Designing a minibinder against an archaeal Roadblock/LAMTOR2 protein

An arginine projects from a helix near the end of the target, adding a positive charge to a site otherwise built largely from an exposed strand edge and a hydrophobic helix face. The target is an archaeal Roadblock/LAMTOR2 domain-containing protein, possibly just one domain of it. All structures and binding effects described here are computed, and none is measured.

Target sequence: MRGEIVSEIASVEGVLWSAITSNEGFVEEVRGAPAKFLESTASLLPTMIESVGPILSNVNLGEQNMVTIIGENGSIAISRINLQYSLVTQMDEGANLGLIRRFMSESVDRLRPIMN

Starting binder, 64 residues: MKELKEKLKEAFKPVFDNHPDVIIFIETDDKVLVLPIKGGKGLSIYDADELDDDALAEIIKKYN

Backbone model:
């Protein structure tokens, strides 16, 4: 079930790959054509993004539910599933970021009840 | 706020040290924070319900 959800995201135009990562840096699911940086991405981004939560809470802005890093040649988005797992999607520069944001948000909602 | 911007930049320091030209979007239920490094722009905060797909694309073009 979770592999099918990730595969649906990876099938969106412009998405290079999508994955479920643990916040300790392990890849649990991956679909698409992952780059050679998959494991380094999986180990760095979730930890960095967890540090954002307290910063936002201290100024009463709530908790982040998605972070997107946008570069010249494409983007990486990471969304929190729960305290243990995150959904990560890498996309090329031609991808529709808004559409992919919505797919990821819906996917997180479907993943949360089946991920411990 | 300058303190908020500096704390967020520190949280993303490994990204900025390696890719100083990126734009970072931080989304909550209510807000979208835009943190650019290049161009000297400060932290921008938008209401999340004001940003559809087209508005996000326009913001990205602004911060190129």
């Amino acid at each position: 079930m979770r592999g099918e959800i990730v595969s649906e995201i990876a099938s969106v135009e412009g998405v290079l790959w999508s994955a479920i990562t643990s916040n300790e840096g392990f890849v649990e699911e991956v679909r698409g054509a992952p780059a050679k940086f998959l494991e380094s991405t999986a180990s760095l981004l979730p930890t960095m993004i967890e540090s954002v939560g307290p910063i936002l809470s201290n100024v009463n802005l709530g908790e982040q539910n998605m972070v997107t890093i946008i570069g010249e040649n494409g983007s990486i988005a990471i969304s929190r599933i729960n305290l243990q797992y995150s959904l990560v999607t890498q996309m090329d520069e031609g991808a529709n970021l808004g559409l992919i944001r919505r797919f990821m948000s819906e996917s997180v909602d479907r993943l949360r009840p089946i991920m411990n | 706020m300058k303190e908020l911007k500096e704390k967020l930049k520190e949280a993303f320091k490994p990204v900025f040290d390696n890719h100083p030209d990126v734009i970072i979007f931080i989304e909550t239920d209510d807000k979208v924070l835009v943190l650019p490094i290049k161009g000297g722009k400060g932290l921008s905060i938008y209401d999340a319900d004001e940003l559809d797909d087209d508005a996000l694309a326009e913001i990205i073009k602004k911060y190129n």

The binder's first strand pairs with target residues N65 to I70. Its first helix lies along target M48, V52 and I55, and its second helix sits near the arginine, target R101. Each variant introduces swaps into the template, meaning the best binder so far, and is compared with it.

1. With I26F and T28S, the binder is predicted to bind more weakly. F26 keeps the contact with target V67 and adds target V52, while S28 leaves target E63 to hydrogen-bond with the backbone of target L61. These extra contacts do not explain the loss, and the template stays.

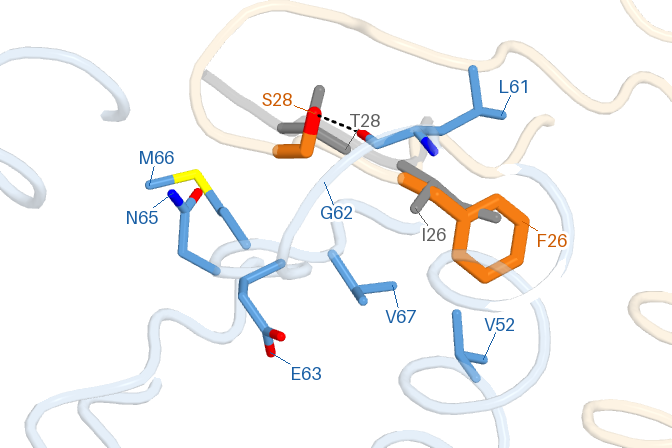
Binder swaps I26F and T28S with target V52, L61, E63 and V67; old side chains are gray, new ones orange and target residues blue. Only one of the repeated predictions is pictured each time, with dashes for its possible hydrogen bonds; the text follows the consensus of the predictions, so the two can differ.

2. L4P, F12Y and L56M give a predicted loss and are dropped. P4 and M56 retain their partners, target V59 and R101. Y12 keeps the contacts with target M48, V52 and V67 and adds a hydrogen bond to target Q64. Proline may unsettle the first helix, or the hydroxyl may suit this oily patch poorly.

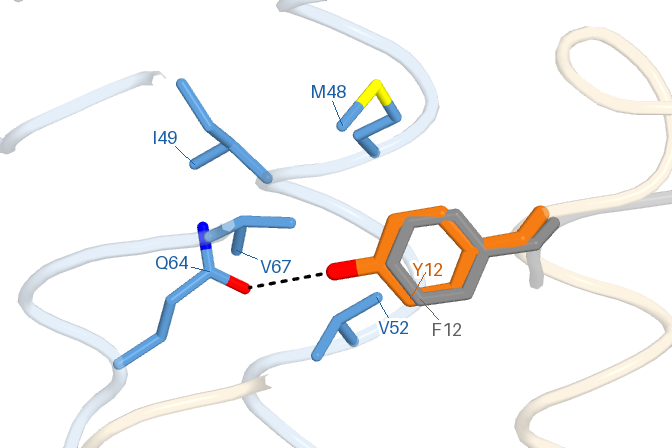
Binder swap F12Y with target M48, V52, Q64 and V67.

3. V15W, E27Q and T28L leave predicted binding about the same, so the template is unchanged. W15 spreads beyond target M48 and I69 to T41, L44 and I78, and L28 moves from target E63 to L61 and Q64. Q27 replaces a salt bridge to target R101 with a hydrogen bond. Broader hydrophobic contact may offset the lost charge pair.

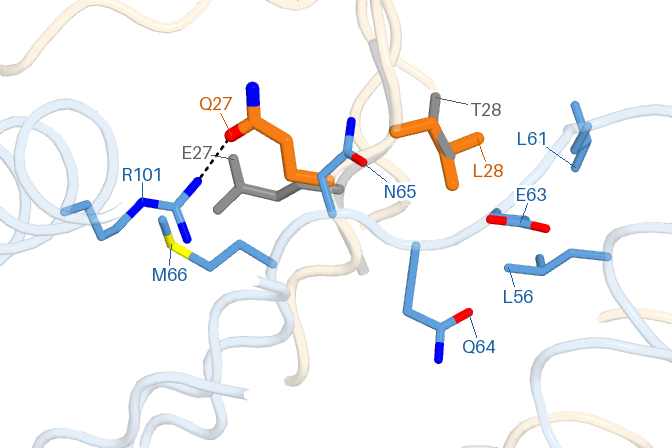
Binder swaps E27Q and T28L with target L61, E63, Q64 and R101.

4. E27D with N64Q is predicted to strengthen binding, and both swaps enter the template. D27 preserves the backbone hydrogen bonds to target N65 and M66 and the salt bridge to target R101, and now also rests against M66. Q64, at the binder's end, grazes target I70 and G71. The shorter acid may hold the charge pair with less flexibility, though neither swap is tested alone.

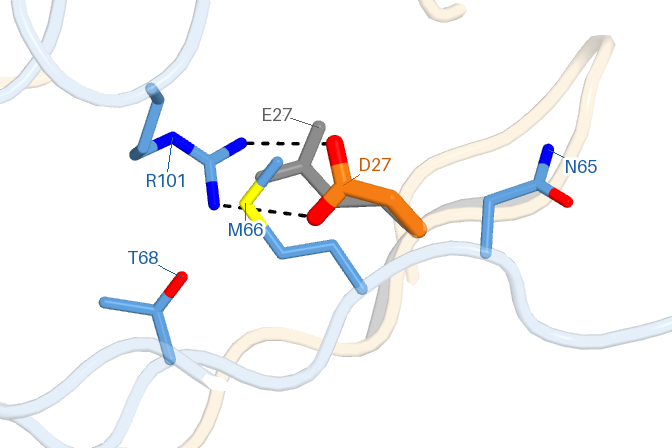
Binder swap E27D with target N65, M66 and R101.

5. The variant with L8F, K31H and L33F is a poorer predicted binder and is set aside. F8 and F33 keep their respective contacts with target I55 and L61, and both reach target L56. H31, like the lysine, only brushes target L61. Binder L4 loses target V59, suggesting that the added bulk nudges the helix away.

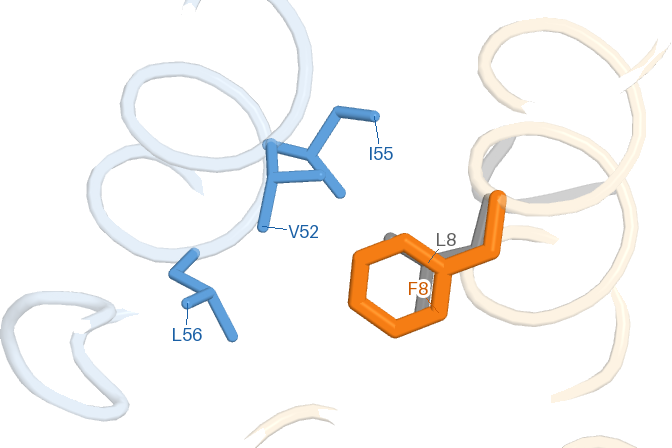
Binder swap L8F with target V52, I55 and L56.

6. Combining L4F, F12M and L56F is predicted to weaken binding. F4 extends from target V59 to I55 and L61, and F56 settles against target L97 and R101. However, M12 trades target V67 for M48, while binder L8 loses target I55 and binder V15 loses target M48. The first helix may be less well seated, and the template stands.

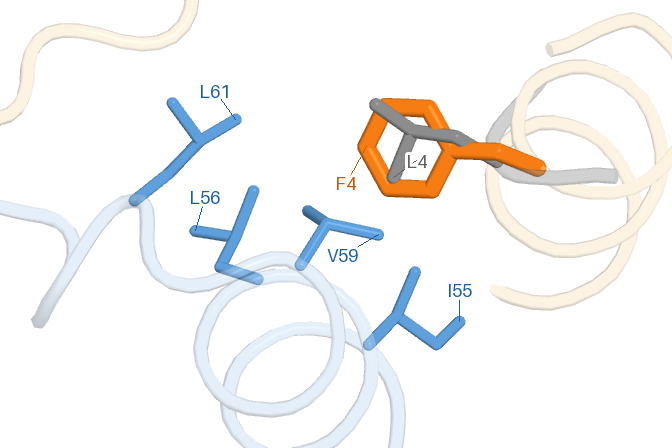
Binder swap L4F with target I55, V59 and L61.

7. L8F, F12L and D27S yield a variant predicted to bind worse, so none is kept. F8 adds target V52 and L56, but L12 no longer reaches target V67, and S27 offers target R101 a hydrogen bond in place of a salt bridge. Either sacrifice could outweigh the new hydrophobic contacts.

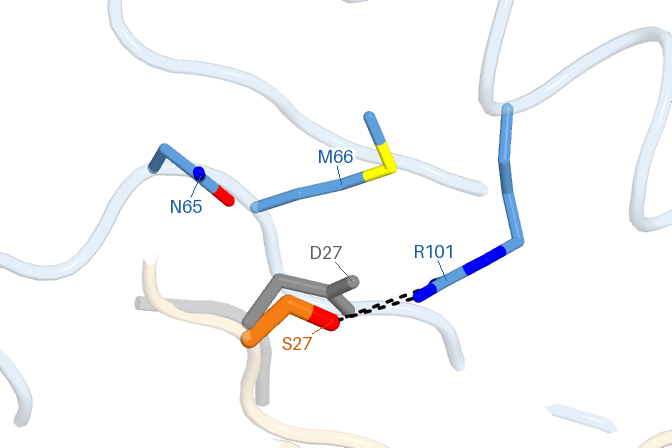
Binder swap D27S with target N65, M66 and R101.

8. F12Q and L33K bring a large predicted loss, and the template is retained. In the template, F12 touches target V52 and V67, and L33 touches target L61. The variant cannot be placed reliably on the target, so its contacts are unknown. Putting polar groups against these hydrophobic partners is a plausible cause.

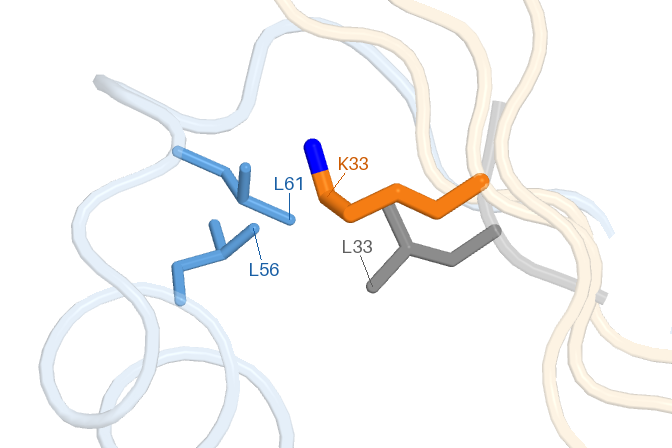
Binder swap L33K with target L56 and L61.

9. With K7Q, A11V and I37K, the binder is predicted to bind more tightly, and this becomes the template. Where A11 only skims the target helix, V11 sits firmly against target M48 and S51. Q7 maintains the contact with target I55, position 37 has no lasting contact in either form, and binder I23 gains side-chain contact with target I70. Valine filling a small gap is a likely but unproven explanation.

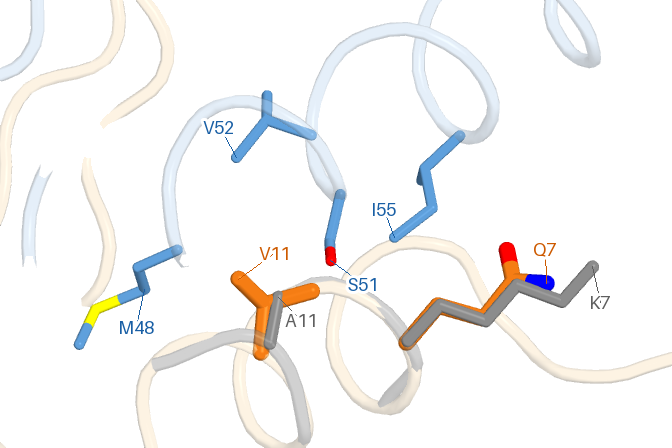
Binder swaps A11V and K7Q with target M48, S51, V52 and I55.

10. F25Y, D53E and L56K make a poorer predicted binder and are discarded. Y25 keeps target I70 and reaches target R101. E53 touches target R102 but loses the salt bridge, while K56 gives up target L97 and brings a positive charge near R101. Both electrostatic changes look unfavorable beside these arginines.

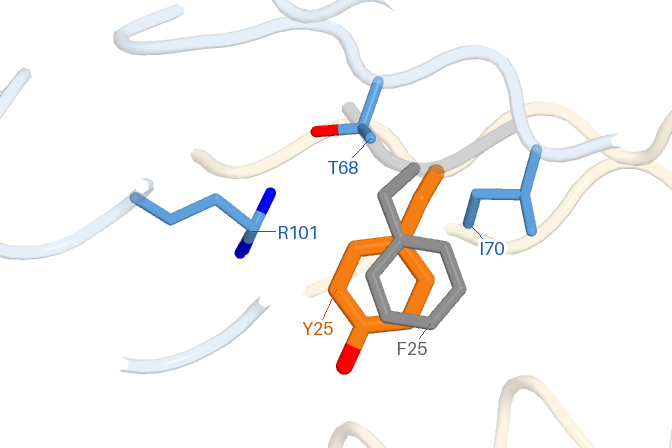
Binder swap F25Y with target T68, I70 and R101.

11. V11I, F12I and I23A are predicted to weaken binding greatly, leaving the template in place. I11 adds target V52 and I55, but I12 keeps only target M48, losing V52 and V67. A23 retains its backbone hydrogen bonding to target I70 without the side-chain contact, and binder I24 loses target I69. The hydrophobic center of the interface appears to be thinned.

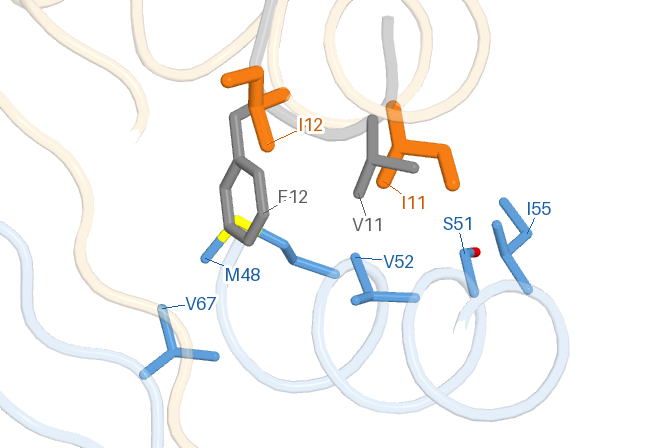
Binder swaps V11I and F12I with target M48, S51, V52, I55 and V67.

12. The F25W, K31H and L33R variant is predicted to bind far worse and goes no further. W25 keeps the same target partners, T68 and I70, while H31 drifts off target L61. R33 still touches L61 and hydrogen-bonds to its backbone. Elsewhere, binder V11, V15 and V22 lose target M48, I69 and I70 respectively, so the larger side chains may shift the whole binder.

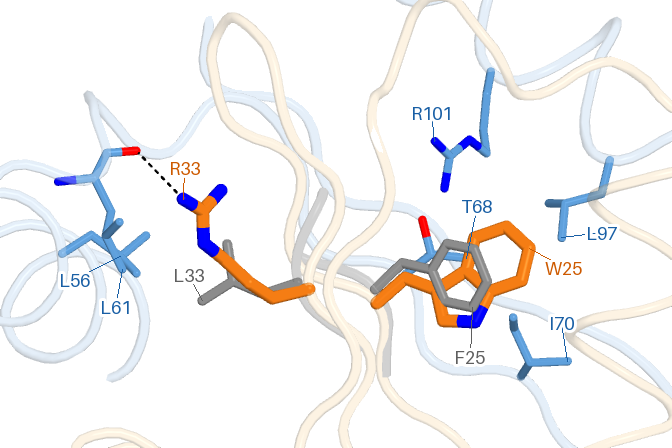
Binder swaps F25W and L33R with target L61, T68 and I70.

13. H19D with I23V gives a predicted loss, and neither is carried forward. D19 loses the histidine's faint contacts with target F37 and T41. V23 preserves the strand pairing, but its side chain falls short of target I70. As with alanine here, backbone bonding alone seems insufficient, although D19 may share responsibility.

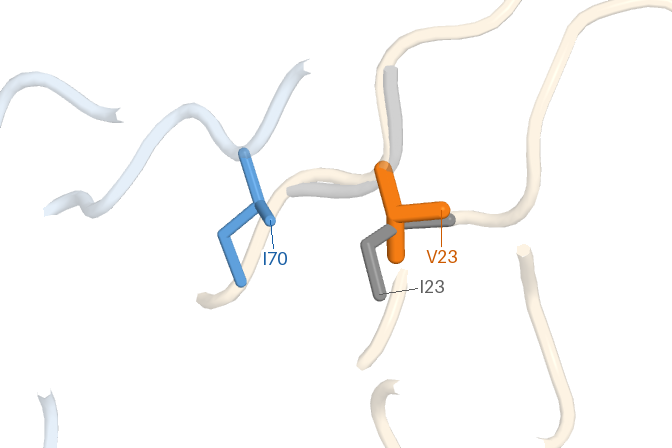
Binder swap I23V with target I70.

14. D21N and F25L leave predicted binding essentially unchanged, and the template stays. N21 remains peripheral, lightly touching target I70 and now E72. L25 keeps the backbone bonding to target T68 and lies against both T68 and I70, which suggests that position 25 needs no aromatic ring.

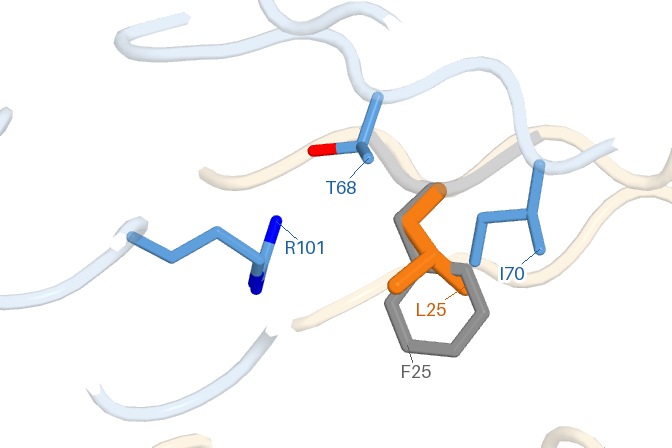
Binder swap F25L with target T68, I70 and R101.

15. M1N, K31Y and A57L produce a better predicted binder, which becomes the template. Y31 turns a glancing contact with target L61 into a firm one, and binder I26 now rests on target V67. Positions 1 and 57 have no persistent target contact before or after. The ring covering an exposed leucine probably helps, though the other swaps could act through the binder's fold.

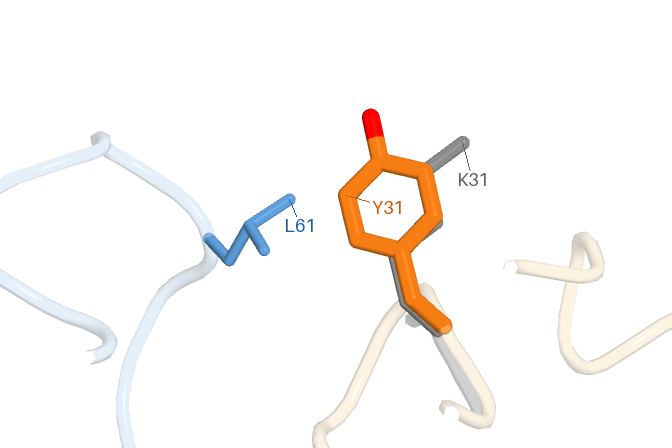
Binder swap K31Y with target L61.

16. I26T, Y31R and L33F cause a large predicted loss and are not adopted. The swaps replace side chains that meet target V67 and L61 and graze target L56. No trustworthy bound arrangement emerges, but making positions 26 and 31 more polar may remove hydrophobic support beside the paired strands.

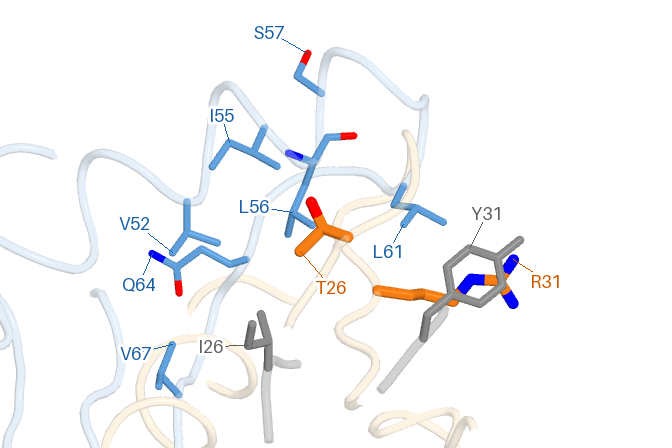
Binder swaps I26T and Y31R, with the variant laid onto the earlier design's pose, near target V52, L56, L61 and V67.

The best design is variant 15, which carries M1N, K7Q, A11V, E27D, K31Y, I37K, A57L and N64Q. It is predicted to bind far more tightly than the starting binder, and its interface is modelled with confidence.

Final binder: NKELKEQLKEVFKPVFDNHPDVIIFIDTDDYVLVLPKKGGKGLSIYDADELDDDALLEIIKKYQ

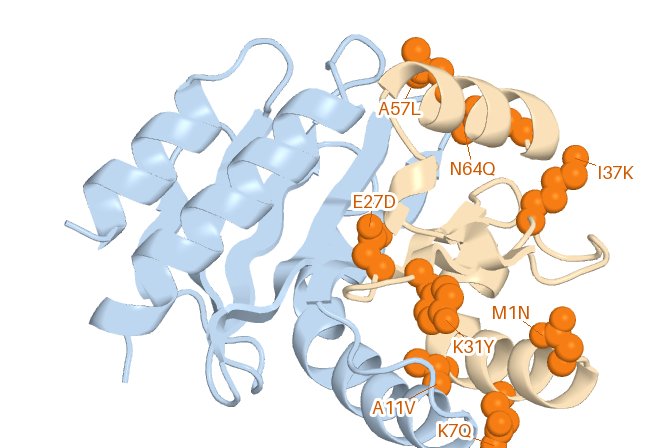
The whole final complex, with the target pale blue, the binder pale orange and side chains that differ from the start as orange spheres.

Because the swaps come in groups, preferences at single positions remain inferences. The predictions favor a binder strand, residues 23 to 27, paired with the target's strand edge and flanked by hydrophobic side chains. Isoleucine at binder position 23 and phenylalanine or leucine at 25 cover target I70, while binder I24 and I26 meet target I69 and V67.

On the binder's first helix, the predictions favor F12 among target M48, V52 and V67, since every variant replacing it is predicted to bind worse. They also favor a modest valine at 11 and leucines at 4 and 8. Near target L61, tyrosine at binder position 31 and leucine at 33 are preferred. The target's arginines are best met by aspartates, at binder position 27 for R101 and 53 for R102, with binder L56 against target L97.

The predictions argue against polar replacements at binder positions 12 and 26, shorter side chains at 23, positive charge at 33 or 56, and aromatic bulk at 4, 8 or 33, even where that bulk adds contacts.